Interviewer: The target is an acetyltransferase from a viral metagenome, and its surface mixes charged side chains with greasy ones. How does a binder make up for stripping water from the charges while covering the grease?

The target sequence is: MTVDDVPKLRLEEPWMYERFIDCIASGAGPAYIVEEGANALCAFGALFEWGTNGACECWFNLIENRRMFNVSRILKRLILKLARQHKVTRMQAIVKCGSAVNNRFMRFFGFINETPNGMKNKMYNGETAFLYARCF

The starting 91-residue minibinder is: SLKKVDKEYIIEEVKDLLEVAIELVEEDGEPYMHAISYQDKNGIFIKIPKPTYEDGKIHLFIRVEDGRKAVLEYDLDTKEISLEFEENFFN

Modelled complex:
């Protein structure tokens, strides 16, 4: 995934696109895009902060909701590949409590909800979120 | 420092994706694995278009940032892997 792929994402707010471009351009972590022909289906990546012991924040963006069975197999393998190549000890993701699809994906990818009661006012719009993590 | 991208490098880099393609062929008869692009830990950009399956063989068509194209072939019957770089005059 390159900076030129960022406009293909389905981000909630316009300012988020500029932030994503900055993250990709700075090399803050690996980013993958899954495509079918000219159509992007989803993107996945991780962000590493200096001074941490192999911990990363991962992100996932569903662009087009089809062939998700095959896409989910690819993503499950990409998570393991990323963890191996970058010597990851912990992946974590913040997921809106109300996103049934994303919560199901986190569980399918082997993440554990570390905040079952929710993190109130965690999202930029005041929504409650869960912290999912997978340790390696 | 940058690592030299040779056949062994590319095979190791894509082997997890090859395993997905193998699993999909064995379960569904077709490798409906979509195109993936990324930058690896050494900063090498890799693009892998959708794999193909015919005559008992899986093919991965790999593009590397330096402009080279490689074709990986996996034979499901013999379980042998081979990789060759392609030469292109007008890409």
């Amino acid at each position: 995934m390159t900076v030129d792929d960022v406009p293909k994402l389905r981000l909630e707010e316009p300012w988020m696109y500029e932030r994503f471009i900055d993250c990709i351009a700075s090399g803050a972590g690996p980013a993958y895009i899954v495509e079918e022909g000219a159509n992007a289906l989803c993107a996945f990546g991780a962000l590493f902060e200096w001074g941490t012991n192999g911990a990363c924040e991962c992100w996932f963006n569903l662009i087009e909701n089809r062939r998700m069975f095959n896409v989910s197999r690819i993503l499950k393998r990409l998570i393991l590949k990323l963890a191996r190549q970058h010597k990851v000890t912990r992946m974590q993701a913040i997921v809106k409590c109300g996103s049934a699809v994303n919560n199901r994906f986190m569980r399918f990818f082997g993440f554990i909800n570390e905040t079952p009661n929710g993190m109130k006012n965690k999202m930029y719009n005041g929504e409650t979120a869960f912290l999912y993590a997978r340790c390696f | 420092s940058l690592k030299k991208v040779d056949k062994e490098y590319i095979i190791e880099e894509v082997k997890d994706l090859l395993e997905v393609a193998i699993e999909l062929v064995e379960e569904d008869g077709e490798p409906y694995m979509h195109a993936i692009s990324y930058q690896d830990k050494n900063g090498i950009f890799i693009k892998i278009p959708k794999p193909t399956y015919e005559d008992g063989k899986i093919h991965l068509f790999i593009r590397v940032e330096d402009g080279r194209k490689a074709v990986l072939e996996y034979d499901l019957d013999t379980k042998e892997i081979s990789l060759e770089f392609e030469e292109n005059f007008f890409n």

Designer: That takes matching both shape and chemistry, and the starting design has no reliably predicted placement. All structures and binding effects here are computed, not measured.

Interviewer: What does H34F do?

Designer: The predicted effect is strongly positive, and this variant becomes the reference. The binder now settles into a defined position, with loop residue F34 against the target's V34, E36, L41, R67, N70, V71 and I74. A nonpolar ring probably suits this partly greasy patch better than polar histidine.

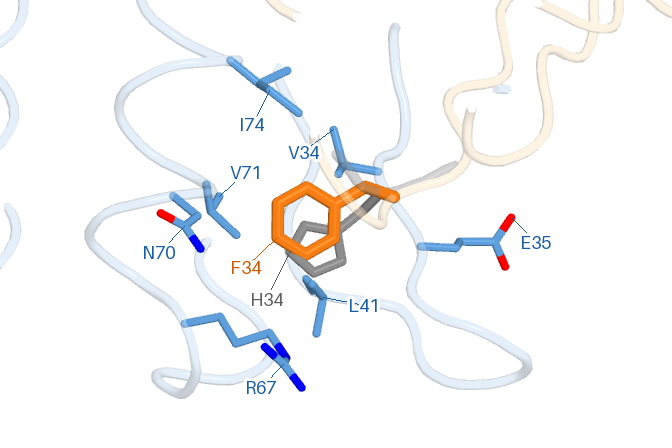
H34F beside target V34, L41, V71 and I74, with the old side chain gray, the new one orange and target residues blue. Only one of the repeated predictions is pictured each time, with dashes for its possible hydrogen bonds; a bond that most other predictions lack is treated as absent in the text.

Interviewer: And E27W + Y32W?

Designer: That variant is inferior by the score. In the binder's first helix, W27 trades a salt bridge to target R73 for packing, while loop position 32 still touches target I74. The binder's E12 also loses its bridge to target R84, so weaker charge pairing may be responsible.

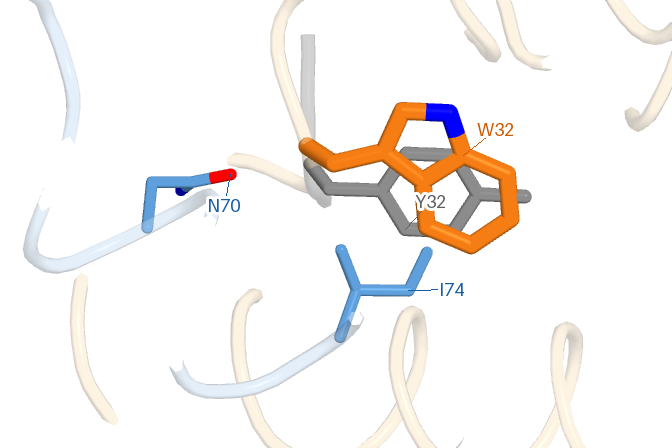
Y32W with target N70 and I74.

Interviewer: How about V20S + F34M?

Designer: The pair is predicted to be tolerated, with no real gain, so the reference stays. S20, in the first helix, rests on target R77 as valine does. Methionine still covers target V34, L41, V71 and I74, suggesting that position 34 needs nonpolar bulk more than aromaticity.

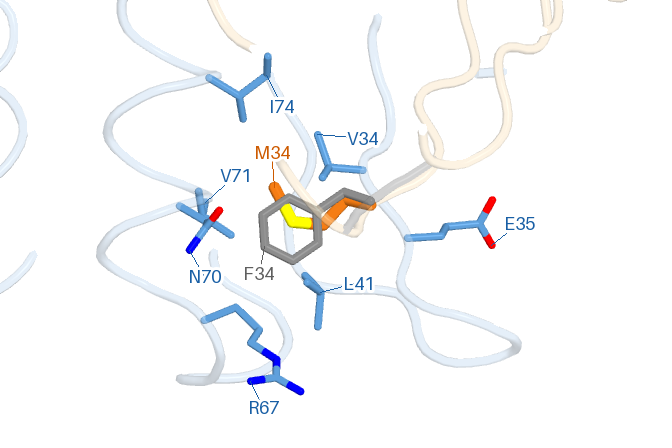
F34M with target V34, L41, V71 and I74.

Interviewer: What about Y32M + A35I?

Designer: It comes out behind in the prediction. M32 keeps the contact with target I74, and I35, in the first strand, keeps the backbone hydrogen bond to target E35. Elsewhere, binder D28 gains a salt bridge to target R73 while binder E19 loses one to R77. These contacts leave the decline unexplained.

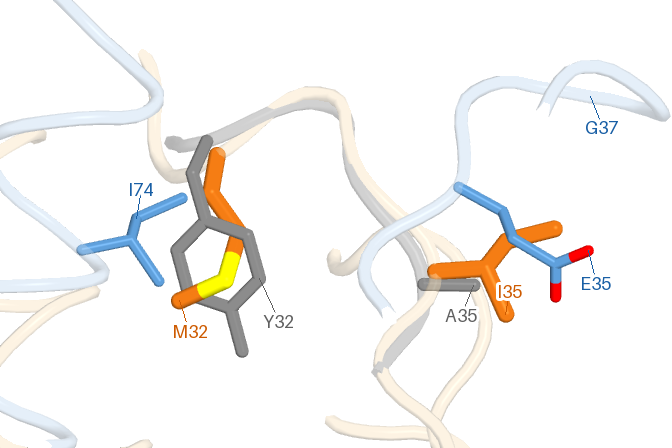
Y32M + A35I with target E35, G37 and I74.

Interviewer: Where does E13D + A35N land?

Designer: It is predicted to bind far better and becomes the reference. Like glutamate, D13 in the first helix forms a salt bridge and a backbone hydrogen bond with target K81, and hydrogen bonds to Q85. N35 keeps the strand pairing. Binder E12 gains a backbone hydrogen bond to target R84, so the shorter acid may seat the helix more closely, though neither substitution can be credited alone.

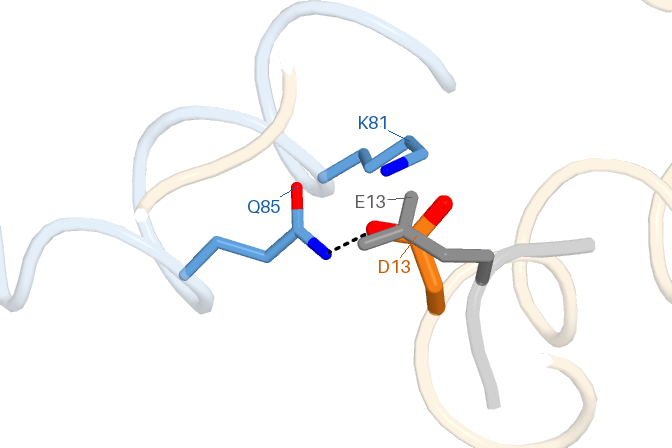
E13D with target K81 and Q85.

Interviewer: What happens with E12Y + K41H?

Designer: The predicted effect is strongly negative, and the binder no longer has a dependable placement. In the reference, E12 pairs with target R84 and loop residue K41 leans on target Q85. Either substitution could be responsible.

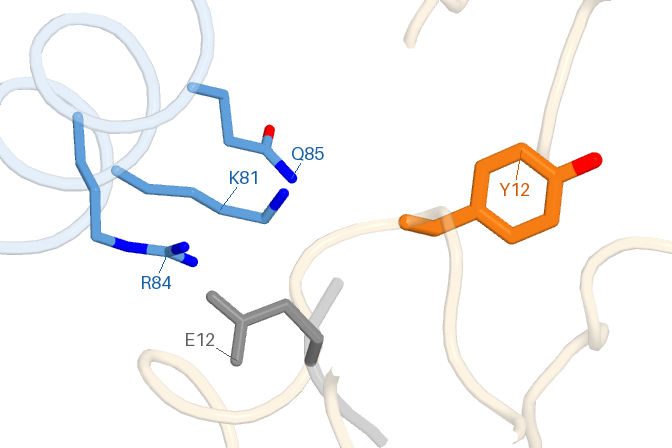
E12Y with target K81, R84 and Q85, the variant laid onto the earlier design's pose.

Interviewer: And D13A + K15F?

Designer: This is predicted to be severely damaging, again leaving the placement uncertain. Phenylalanine removes the like charge that binder K15 holds near target R84, but alanine cannot reproduce D13's side-chain bonds to target K81 and Q85. That loss is the likelier cause.

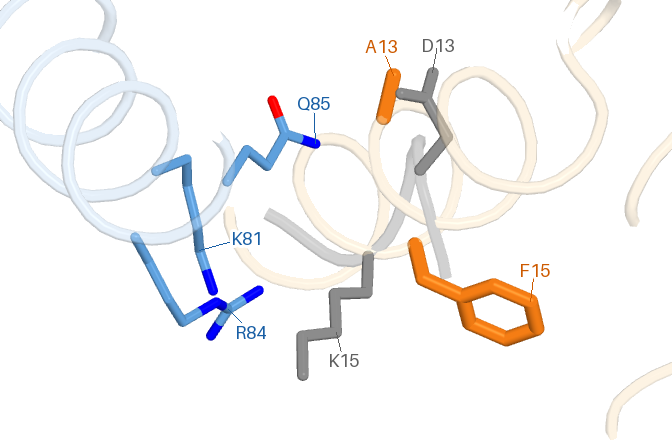
D13A + K15F with target K81, R84 and Q85.

Interviewer: How does N35L + S37T fare?

Designer: It is predicted to bind worse. Both strand positions keep their backbone hydrogen bonds, 35 to target E35 and 37 to target M1 and I33. Leucine adds packing on E35, though it offers that acid no polar partner. Binder E19 loses its salt bridge to target R77, which may contribute.

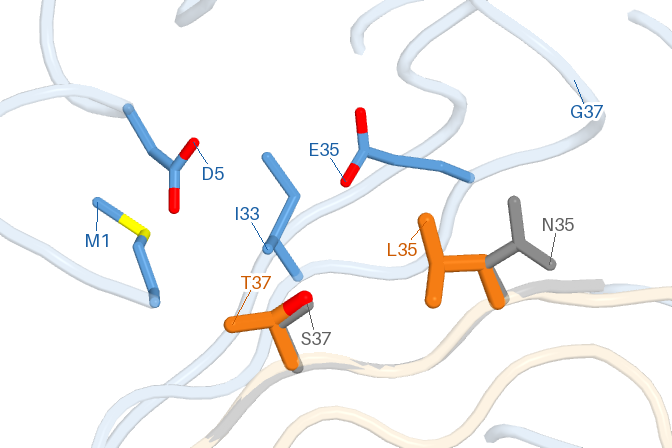
N35L + S37T with target M1, I33 and E35.

Interviewer: What about D16E + L24F, both in the first helix?

Designer: That comes out ahead in the prediction and is carried forward as the reference. E16 retains aspartate's packing on target K81 and salt bridge to R84. L24 touches only target R73, whereas F24 also reaches N70 and I74. The wider coverage may help, but the two effects are not separated.

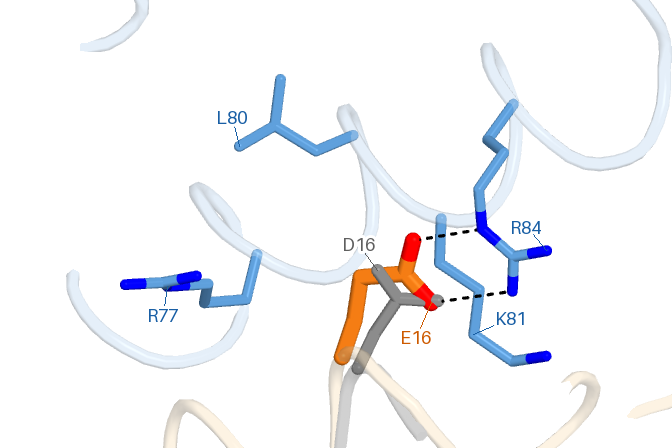
D16E with target R77, L80, K81 and R84.

Interviewer: And D13L + E16W?

Designer: The variant is far inferior by the score. L13 makes no lasting contact, and W16 gives up the bridge to target R84 to lie against L78, K81 and Q85. Binder E19 also loses its bridge to target R77. Greasy bulk seems a poor replacement for acids facing this basic helix.

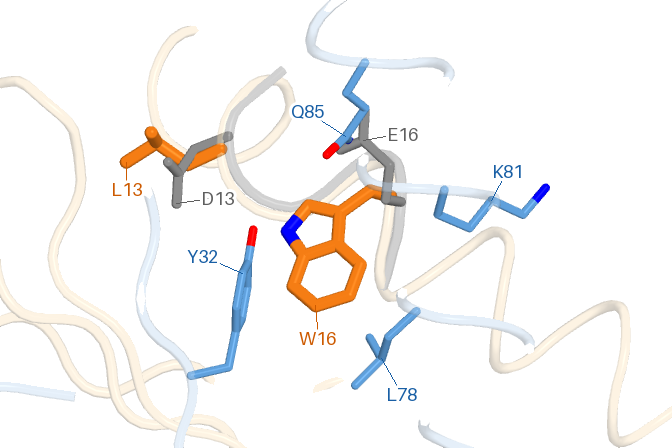
D13L + E16W with target L78, K81 and Q85, the old binder laid onto the new pose.

Interviewer: What does F24W + E27D do?

Designer: The predicted effect is neutral, so the reference stands. W24 still touches target N70 and R73 but leaves I74, which binder I36 picks up. D27 preserves the salt bridge to R73, suggesting that either acid can serve there.

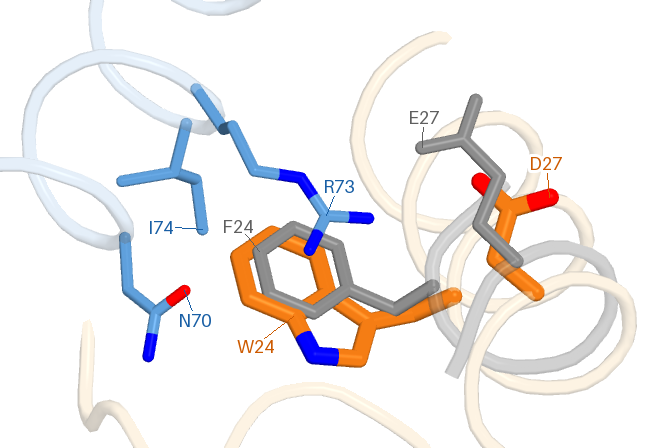
F24W + E27D with target N70, R73 and I74.

Interviewer: And K15R + F24N?

Designer: It comes out level in the prediction and is not kept. K15 only grazes target R84, while arginine lies against it despite the like charge. N24 replaces the ring's packing with a hydrogen bond to target R73, so an aromatic residue appears optional there.

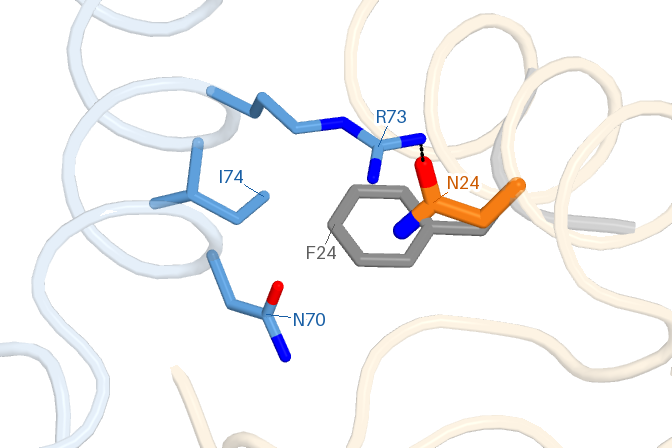
F24N with target N70, R73 and I74.

Interviewer: What about D13A alone?

Designer: By itself it is predicted to be highly damaging. The bonds to target K81 and Q85 disappear, and neighboring binder E12 loses its hold on target R84. D13 therefore seems to anchor this end of the helix, and its loss could account for both paired variants that remove it.

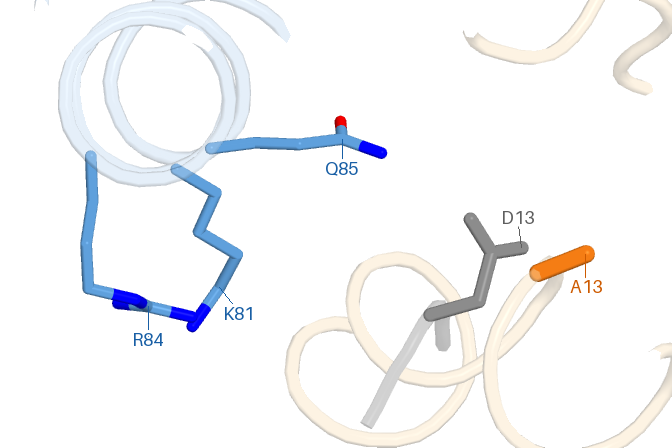
D13A with target K81, R84 and Q85.

Interviewer: How about I36M, in the first strand?

Designer: The predicted effect is negative. Isoleucine only brushes target Y32, I33, V34, I74 and L78, while methionine presses on I74 and L78. Closer contact does not explain a decline, though a beta-branched side chain may support the strand better.

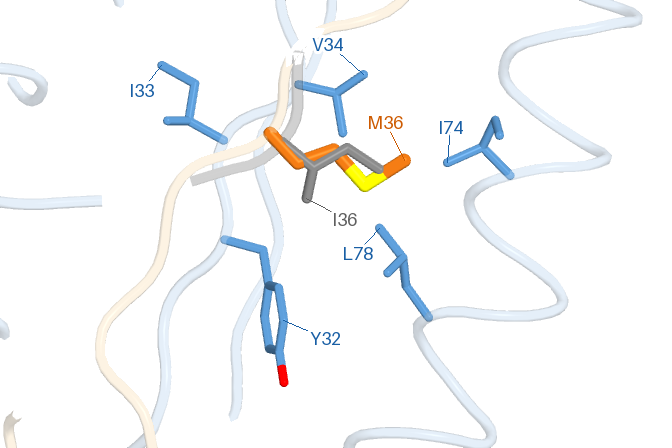
I36M with target Y32, I33, V34, I74 and L78.

Interviewer: And E12R + N35K?

Designer: The pair is predicted to be tolerated, leaving the reference unchanged. R12 loses the salt bridge and packing with target R84 but keeps the backbone hydrogen bond. K35 adds packing and a salt bridge to target E35 while staying paired with its backbone. Gain and loss may cancel.

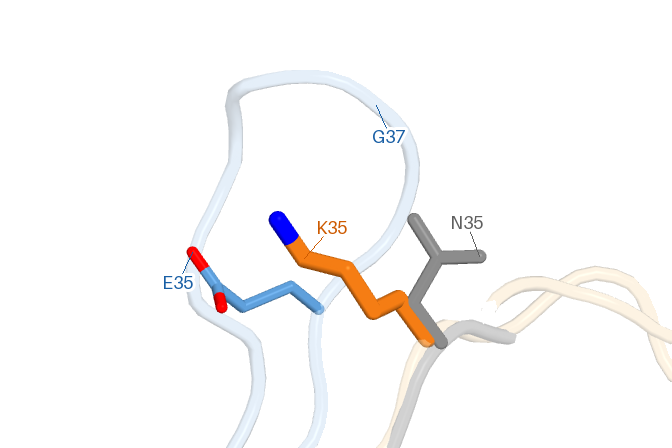
N35K with target E35 and G37.

Interviewer: What does E12D do?

Designer: It is equivalent by the score and is not adopted. Aspartate keeps the salt bridge and backbone hydrogen bond to target R84, losing only the packing, which apparently matters little.

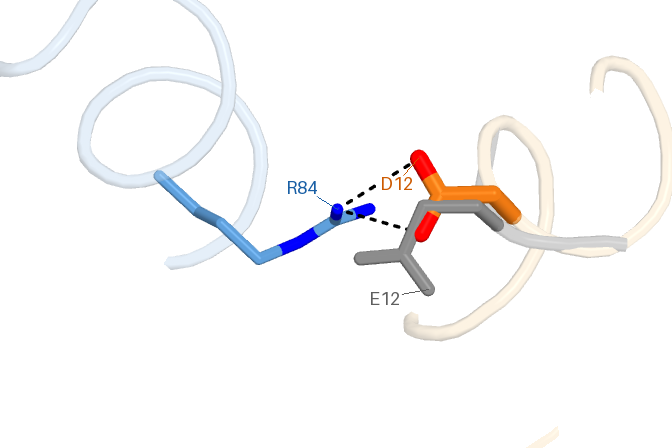
E12D with target R84.

Interviewer: And F24E + Y32L?

Designer: That is predicted to bind worse. E24 rests on target R73 without forming a salt bridge, and both positions lose contact with target I74. Since N24 is tolerated without that contact, the cost may lie in losing the binder's Y32 as well, or in crowding acids together.

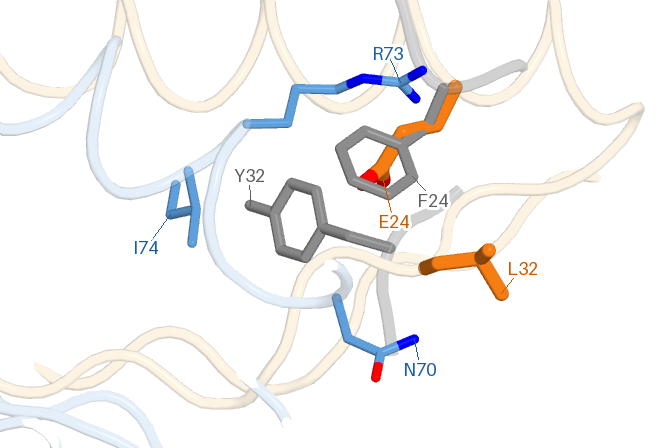
F24E + Y32L with target N70, R73 and I74.

Interviewer: Which design is best overall?

Designer: The one carrying E13D + D16E + L24F + H34F + A35N. It is far superior to the start by the score, with a confidently modelled interface.

Its sequence is: SLKKVDKEYIIEDVKELLEVAIEFVEEDGEPYMFNISYQDKNGIFIKIPKPTYEDGKIHLFIRVEDGRKAVLEYDLDTKEISLEFEENFFN

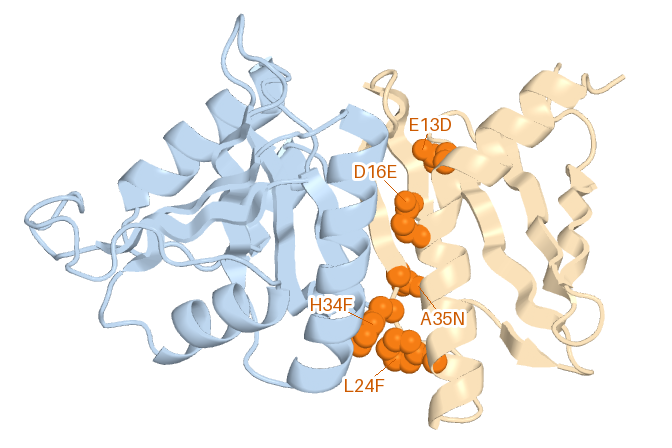
The final complex, with the target pale blue, the binder pale orange and side chains that differ from the start as orange spheres.

Interviewer: So what does this target want from a binder?

Designer: The predictions favor an acidic helix facing the target's basic one. Binder D13 is the key, engaging target K81 and Q85. Binder E12 and E16 meet target R84, E19 and E23 meet R77, and E27 and D28 meet R73. They also favor a large nonpolar side chain at binder position 34, phenylalanine or probably methionine, over target V34, L41, V71 and I74, with binder Y32 alongside.

Binder positions 35 and 37 pair with the target through their backbones. Asparagine or lysine suits 35, and isoleucine is preferred to methionine at 36. Position 24 accepts rings or asparagine. The predictions argue against removing the acid at 13, and, less firmly because those substitutions come in pairs, against bulky aromatics at 12, 16 or 27 and greasy side chains at 35.